# Antibody mutations against a bacterial universal stress protein

The target, a bacterial universal stress protein: MNVKKILWPTDFSKISEIALPHVKSMTQKYDAEIHIIYVIEDIAHHDGWYGAFEEKRVQELMEHANKTATKRLGQICEKYLEGCPLYIKHVAIGDPAKEILKLIEKEKVDLVVMASHGEKGIFRFGSVAEKVLKNSPIPVTIIPSEPDQ

The starting antibody Fv, numbered sequentially along each chain: VH: DVQLQESGPSLVKPSQTLSLTCSVTGDSVSSSFWSWIRKFPGNRLEYMGYVNRNGETLYNPSLKSRISITRDTSKNQYYLDLNSVTTEDTATYYCANGTLNYWGQGTLVTVSA VL: DIVLTQSPATLSVTPGNSVSLSCRASQSISNNVHWYQQKSHESPRLLIKFANRLESGIPSRFSGSGSGTDFTLSINSVETEDFGMYFCQQRYGQLYTFGGGTKLEIK

Modelled complex:
Amino acid sequence: MNVKKILWPTDFSKISEIALPHVKSMTQKYDAEIHIIYVIEDIAHHDGWYGAFEEKRVQELMEHANKTATKRLGQICEKYLEGCPLYIKHVAIGDPAKEILKLIEKEKVDLVVMASHGEKGIFRFGSVAEKVLKNSPIPVTIIPSEPDQ
Amino acid sequence: DVQLQESGPSLVKPSQTLSLTCSVTGDSVSSSFWSWIRKFPGNRLEYMGYVNRNGETLYNPSLKSRISITRDTSKNQYYLDLNSVTTEDTATYYCANGTLNYWGQGTLVTVSA
Amino acid sequence: DIVLTQSPATLSVTPGNSVSLSCRASQSISNNVHWYQQKSHESPRLLIKFANRLESGIPSRFSGSGSGTDFTLSINSVETEDFGMYFCQQRYGQLYTFGGGTKLEIK
């Protein structure tokens, strides 16, 4: 199996970061690059709408989110990964599961490594992880979350 | 199966821009990370930087604003531009992939009046 | 920058003997060191990744060891085609750096 592109979906929460030791291990084992996706679930509404003005506002938010992701990735590399593999950041707006699945196809991702759980309910398969696992055309490694002590 | 080949001038005058091309076969320039490395007289290797598939670059801080790495997906090539060269930029220049396991054969560029 | 210091600068050896080449990092880089060979008029060739993983097609007389700051490339029973330059390289930082090299030459 030749894994060159590993996708780590994250919202940079502590829960999503439980996948990082496994991301580290797999990137080193395969000498692979990391694709990181950060999905902004919804940025528009308030009167709900939308046009050329909204597109410029969306670009500005994505630029800000991209800068934030770059800064946090640097901190994560230093603290958790014991080195920085080659990486590509992806910022998207929309439904997290849908955007993750779109990126898998677009970038020809070989493997997904993600936490089982989001903000809701630690004991259950998160709705994003469940949808990704069910619909993914490639292997998905799900890292179970544990309750805080 | 990935092959890389450098091309460009072998002699450049001081203060000019050194411009090199790397031609890639066996892979798409838009699908990976692509690097430039140089070897000085005396066998010191220096990593110059890369361009990734999103067009993002990383440059060696010692080269600061003198370096530019760009690409042309229609020609399957990527480029090195190094501005304001001095004789200290005389080196053999290599193109390579992101993990440095595929290298071009190298091209010697001499900077001399 | 992460500085890699290679020693010795030159190592003379009679074919058939074994040698070890040293690479020391200015900070811990875990196992993120890689070894290259460069013969005269050739491009660098990757020998070993991540301290101890031999690349496909590289003879088994080459091996690597170490972690943290101290790394070693070993050549068991040196052959005449092994003479040339050897470089260590790190991929721990975003900016890759190389050691100054060790020249392996015939005694």

All structures and binding outcomes here are predicted from models of the complex, not measured.

## CDR-L1 and CDR-L3

Trial 1. VL Asn32 grazes target Glu82. What does N32K do with a positive charge near that acid?

Prediction: The variant scores far below the starting design, our first baseline. The model cannot place it reliably, so the cause is uncertain, though lysine may be too long.

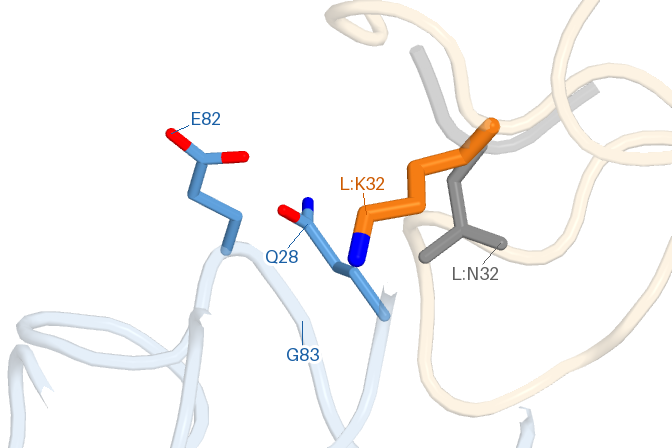
VL N32K near target Gln28, Glu82 and Gly83, with the old side chain gray, the new one orange and target residues blue. Dashes in these pictures mark polar contacts in a single prediction; some don't hold up in repeat predictions, and the text doesn't count them.

Trial 2. VL Gln94 rests against target Cys84 and hydrogen-bonds to Tyr87. How does Q94Y fare?

Prediction: Predicted affinity decreases sharply, again without a dependable binding pose. A rigid ring may fit poorly where glutamine can flex.

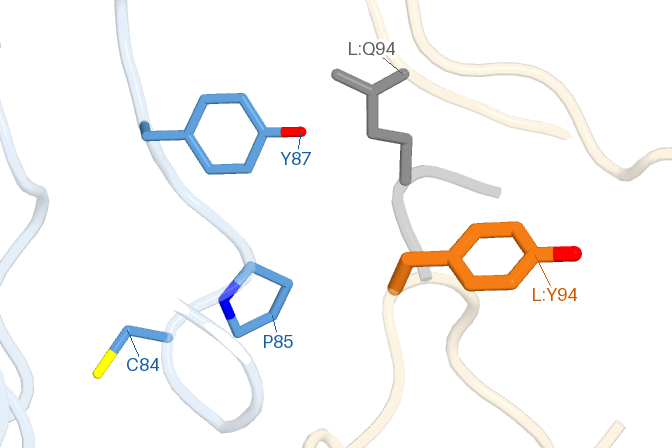
VL Q94Y near target Cys84, Pro85 and Tyr87.

## The VH loops

Trial 3. VH Arg53 forms salt bridges with target Glu33 and Glu107 and lies against His35 and Ile88, close to positively charged Lys5. What follows from R53S?

Prediction: Predicted binding is improved, and R53S joins the baseline. Serine only brushes target His35, Ile88 and Glu107, but VH Ser32 now hydrogen-bonds to Glu33 and VH Thr99 meets Asp31. Relief from crowding and charge repulsion probably outweighs the lost salt bridges.

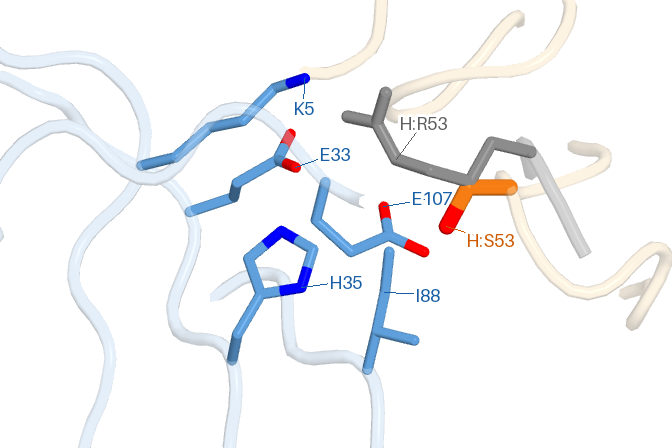
VH R53S amid target Lys5, Glu33, His35, Ile88 and Glu107.

Trial 4. VH Phe33 sits against target Glu33, Leu86, Tyr87 and Ile88. What does the added hydroxyl of F33Y bring?

Prediction: The variant is predicted to bind more weakly. Tyrosine hydrogen-bonds to the target's Tyr87 backbone but loses the Glu33 contact. That bond may not repay the cost of stripping water from the hydroxyl.

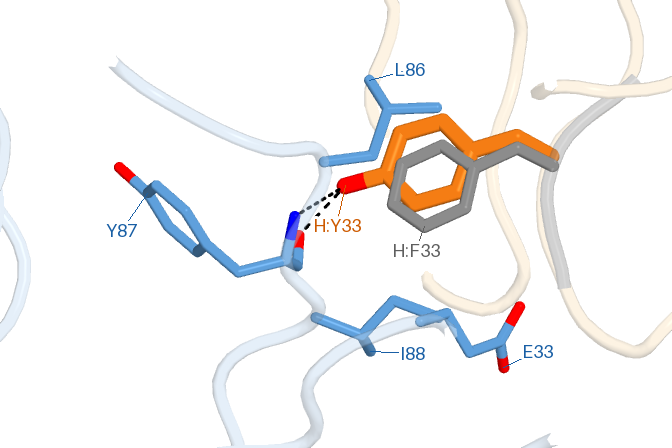
VH F33Y beside target Glu33, Leu86, Tyr87 and Ile88.

Trial 5. VH Ser32 hydrogen-bonds to target Glu33. How does S32D affect binding?

Prediction: Predicted binding is essentially unchanged, so serine stays. Aspartate gains a salt bridge with target Lys4 but sits near the like charge of Glu33, and the effects plausibly cancel.

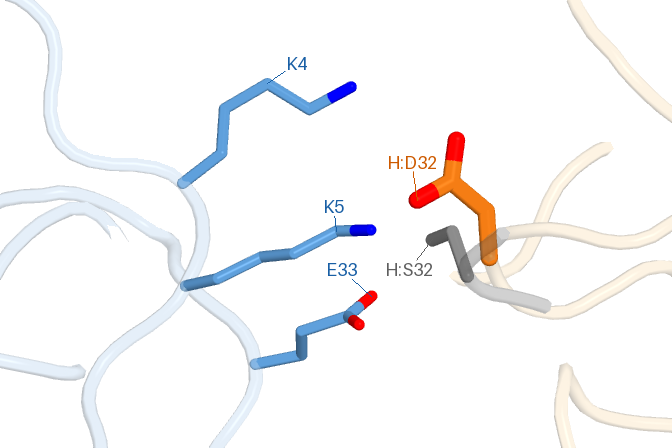
VH S32D near target Lys4, Lys5 and Glu33.

Trial 6. VH Thr99 touches target Asp31. What happens with the more hydrophobic T99I?

Prediction: It scores about level with the baseline and is not kept. Isoleucine still touches target Asp31, while VL Lys49 and Phe50 lose their packing there. The threonine hydroxyl appears dispensable.

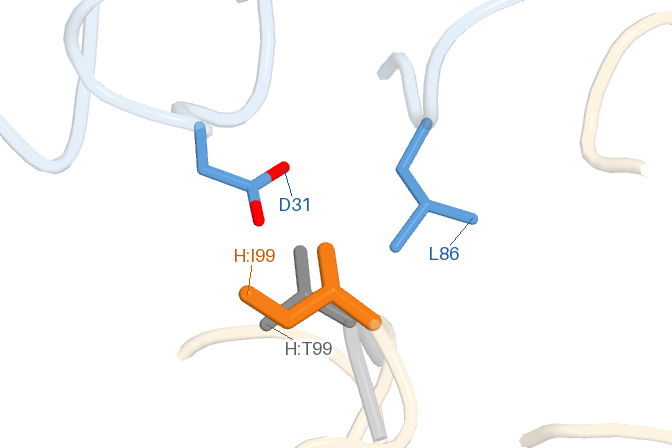
VH T99I near target Asp31 and Leu86.

Trial 7. VH Asn52 lies against target Ile88. How does N52L suit this nonpolar neighbor?

Prediction: Predicted binding is greatly reduced. Leucine touches target Leu86 as well as Ile88, but the antibody shifts, pulling VH Phe33 off Tyr87 and Ile88 and breaking the VH Ser32 bond to Glu33. The local gain seems to cost more important contacts.

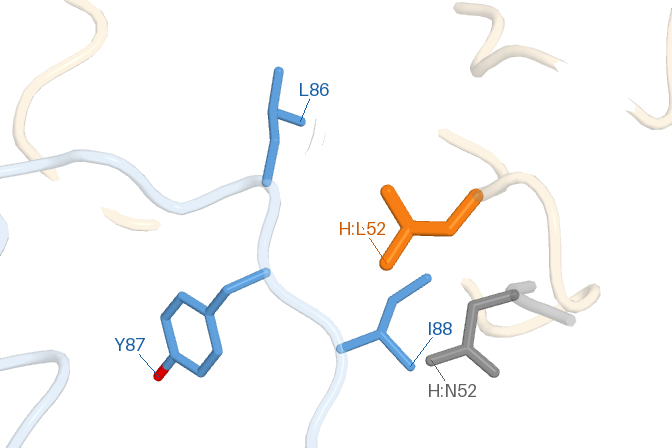
VH N52L beside target Leu86, Tyr87 and Ile88.

## CDR-L2 and the VH loops

Trial 8. VL Arg53 hydrogen-bonds to the backbone of target Gln28. What does R53N change?

Prediction: Predicted affinity holds roughly steady, and arginine stays. Asparagine makes no lasting target contact, while VL Ser30 settles against target Glu82, which may compensate.

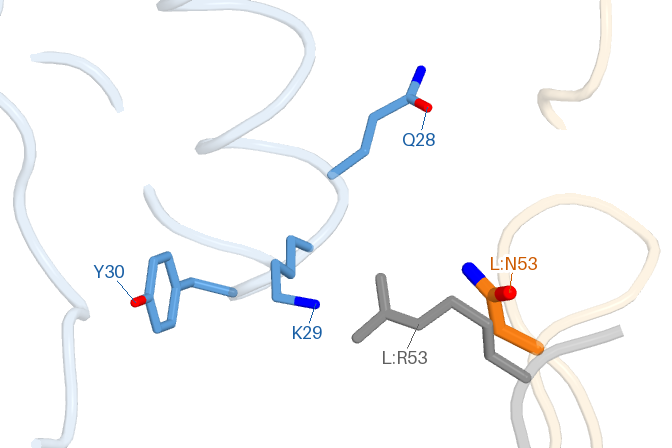
VL R53N near target Gln28, Lys29 and Tyr30.

Trial 9. VH Gly98 lightly touches target Leu86. What comes of adding a ring with G98F?

Prediction: The variant is predicted to bind much more weakly. Phenylalanine does meet target Leu86, but VL Tyr92 moves its backbone hydrogen bond from Cys84 to Gly83, and VL Lys49 loses packing against Asp31. These changes hardly explain so large a drop; the loop may need glycine's small size or flexibility.

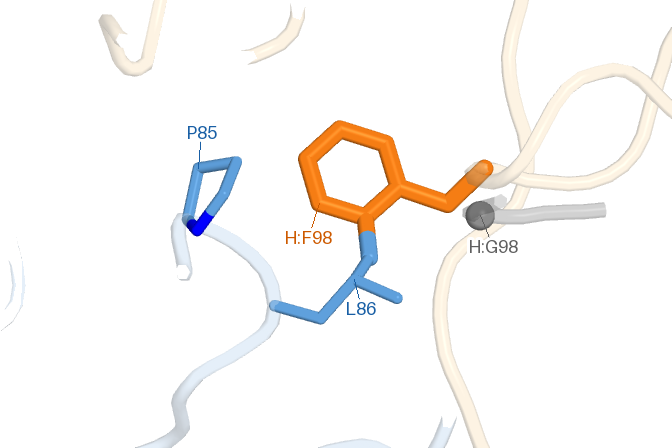
VH G98F beside target Pro85 and Leu86.

Trial 10. Back at VH Asn52, against target Ile88, how does N52Y compare?

Prediction: It scores about the same as the baseline and is set aside. Tyrosine keeps target Ile88, reaches His35 and hydrogen-bonds to Glu107. However, VH Ser32 loses its bond to Glu33, and VH Asn54 and Glu56 lose theirs to Lys89, suggesting an even trade.

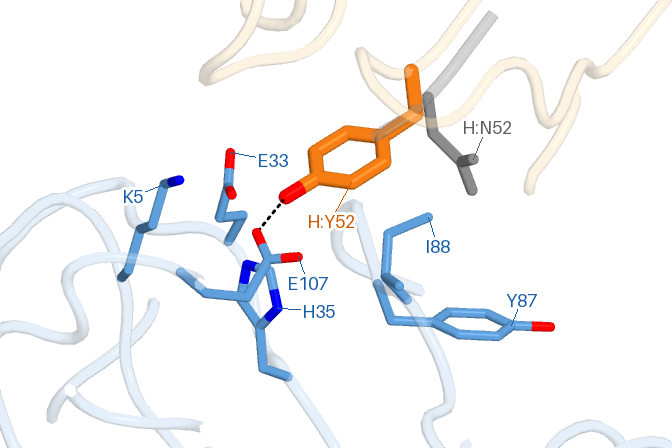
VH N52Y among target Lys5, Glu33, His35, Ile88 and Glu107.

## CDR-L3, CDR-H2 and the VL edge

Trial 11. VL Tyr96 makes only glancing contact with target Leu86. What does removing its hydroxyl through Y96F do?

Prediction: The variant is predicted to bind more tightly, so the baseline now carries VH R53S + VL Y96F. Phenylalanine nestles against target Pro85 and Leu86, which likely prefer a wholly nonpolar ring. VL Asn32 gains a hydrogen bond to the Gly83 backbone, although VH Glu56 loses its salt bridge with Lys89 and VL Tyr92 its backbone bond with Cys84.

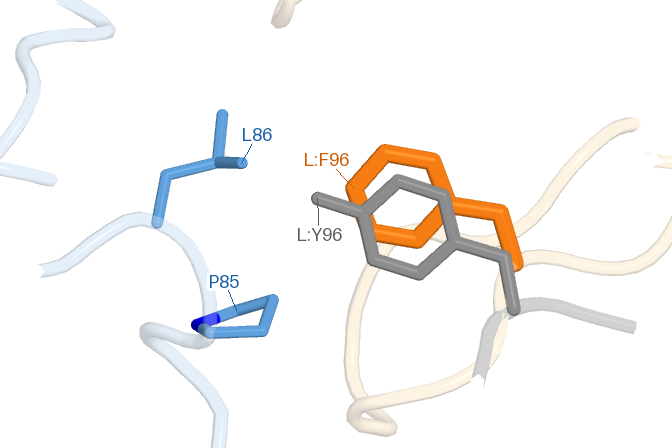
VL Y96F beside target Pro85 and Leu86.

Trial 12. VH Asn52 still contacts target Ile88. Does the extra methylene of N52Q matter?

Prediction: Predicted affinity decreases. Glutamine keeps the Ile88 contact, while VL Arg53 loses its bond to the target's Lys29 backbone. The contacts offer no clear local cause.

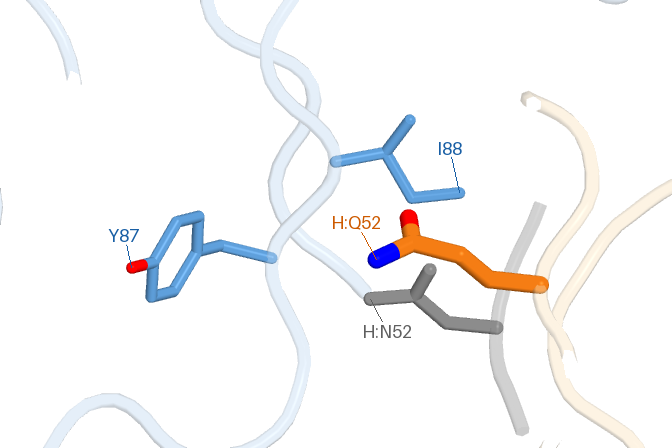
VH N52Q near target Tyr87 and Ile88.

Trial 13. VL Arg53 now hydrogen-bonds to the backbone of target Gln28 and Lys29. What is the effect of R53H?

Prediction: It scores below the baseline. Histidine only skims target Gln28. VL Ser30 and Asn31 gain hydrogen bonds, but VL Asn32 loses Gly83 and VH Asn54 slips off Ile88. Since asparagine was tolerated on the earlier baseline, these wider changes may matter more than losing arginine's own bonds.

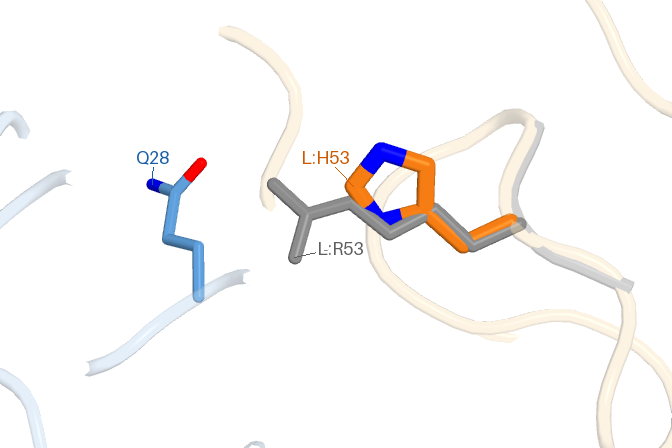
VL R53H near target Gln28, with the previous binder overlaid on the new pose.

Trial 14. VL Gln94 now just brushes target Pro85 and Tyr87. How does the shorter Q94N fare?

Prediction: Predicted binding is reduced. Asparagine retains only a faint Pro85 contact, and VL Asn32 loses its Gly83 bond, though VH Glu56 regains Lys89 and VL Ser30 bonds to Glu82. With tyrosine also disfavored, glutamine's combination of reach and flexibility may matter.

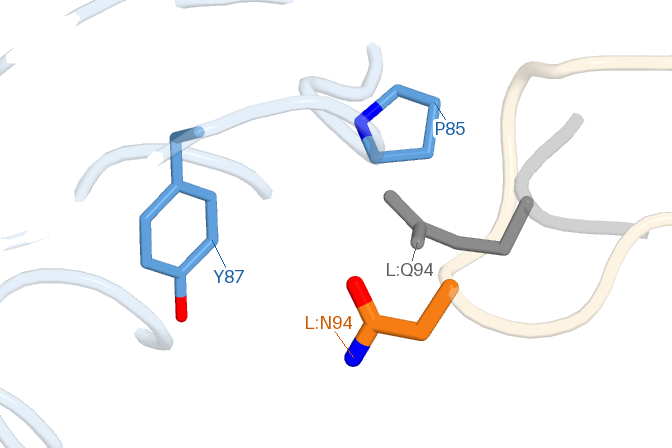
VL Q94N near target Pro85 and Tyr87.

Trial 15. Framework residue VL Lys49 presses against target Asp31 in a salt bridge, close to the like charge of Lys4. What happens with K49R?

Prediction: The variant is predicted to bind more weakly. Arginine keeps both the packing and the salt bridge, so the contacts leave this result unexplained.

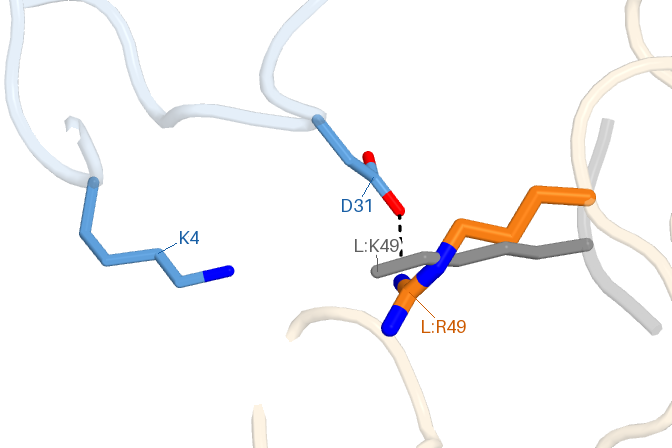
VL K49R near target Lys4 and Asp31.

## The VH loops near target Glu33 and Glu107

Trial 16. VH Ser53 now hydrogen-bonds to target Glu107. How does S53L compare?

Prediction: It scores far below the baseline, and its placement on the target is uncertain. Leucine cannot make that bond and, as serine also outscored arginine, the site probably favors a small polar residue.

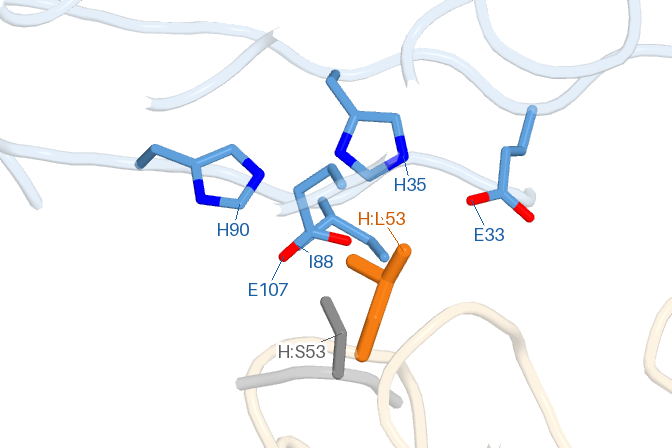
VH S53L overlaid on the earlier design's pose, near target Glu33, His35, Ile88 and Glu107.

Trial 17. VH Ser32 still hydrogen-bonds to target Glu33. What does S32I do?

Prediction: Predicted affinity decreases steeply. Isoleucine merely grazes Glu33, while VL Asn32 loses Gly83 and VL Phe50 loses Asp31. Given that aspartate was tolerated, this charged patch seems to need a compact polar side chain.

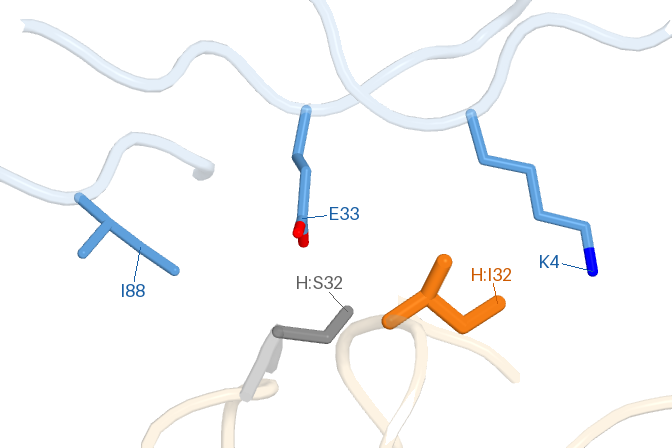
VH S32I near target Lys4, Glu33 and Ile88.

## What the target wants

The best design, VH R53S + VL Y96F, is predicted to bind much more tightly than the start, with a confidently modeled interface: VH: DVQLQESGPSLVKPSQTLSLTCSVTGDSVSSSFWSWIRKFPGNRLEYMGYVNSNGETLYNPSLKSRISITRDTSKNQYYLDLNSVTTEDTATYYCANGTLNYWGQGTLVTVSA VL: DIVLTQSPATLSVTPGNSVSLSCRASQSISNNVHWYQQKSHESPRLLIKFANRLESGIPSRFSGSGSGTDFTLSINSVETEDFGMYFCQQRYGQLFTFGGGTKLEIK

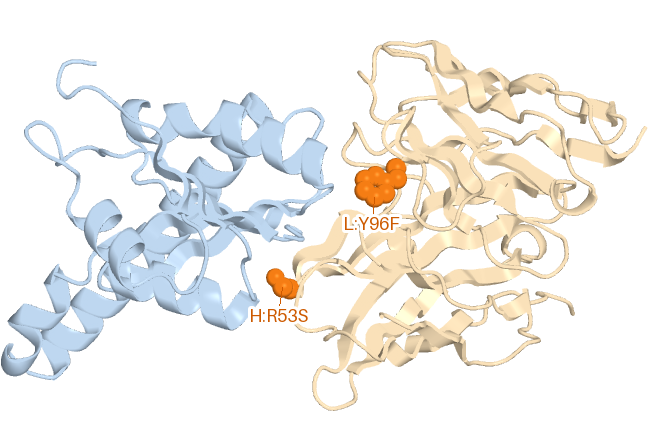
The final complex, with the target pale blue, the binder pale orange and the side chains at VH R53S and VL Y96F as orange spheres.

The predictions favor nonpolar rings along the target's Pro85 to Ile88 stretch, with phenylalanine preferred to tyrosine at both VH 33 and VL 96. Near target Glu33 and Glu107 they favor small polar residues, with serines at VH 32 and 53 supplying hydrogen bonds.

Target Asp31 is held by salt bridges from VL Lys49 and Arg91, flanked by VL Phe50 and VH Thr99. Hydrogen bonds to the target's backbone complete the interface: VL Asn32 and Tyr92 to Gly83, VL Arg53 to Gln28 and Lys29, and VH Asn54 to Lys89.

The predictions also favor keeping VH Asn52, VH Gly98 and VL Gln94. They argue against branched hydrophobic residues at VH 32, 52 and 53, bulky rings at VH 98 and VL 94, and lysine at VL 32. On this target, a new contact is worth little if it unsettles the rest of the interface.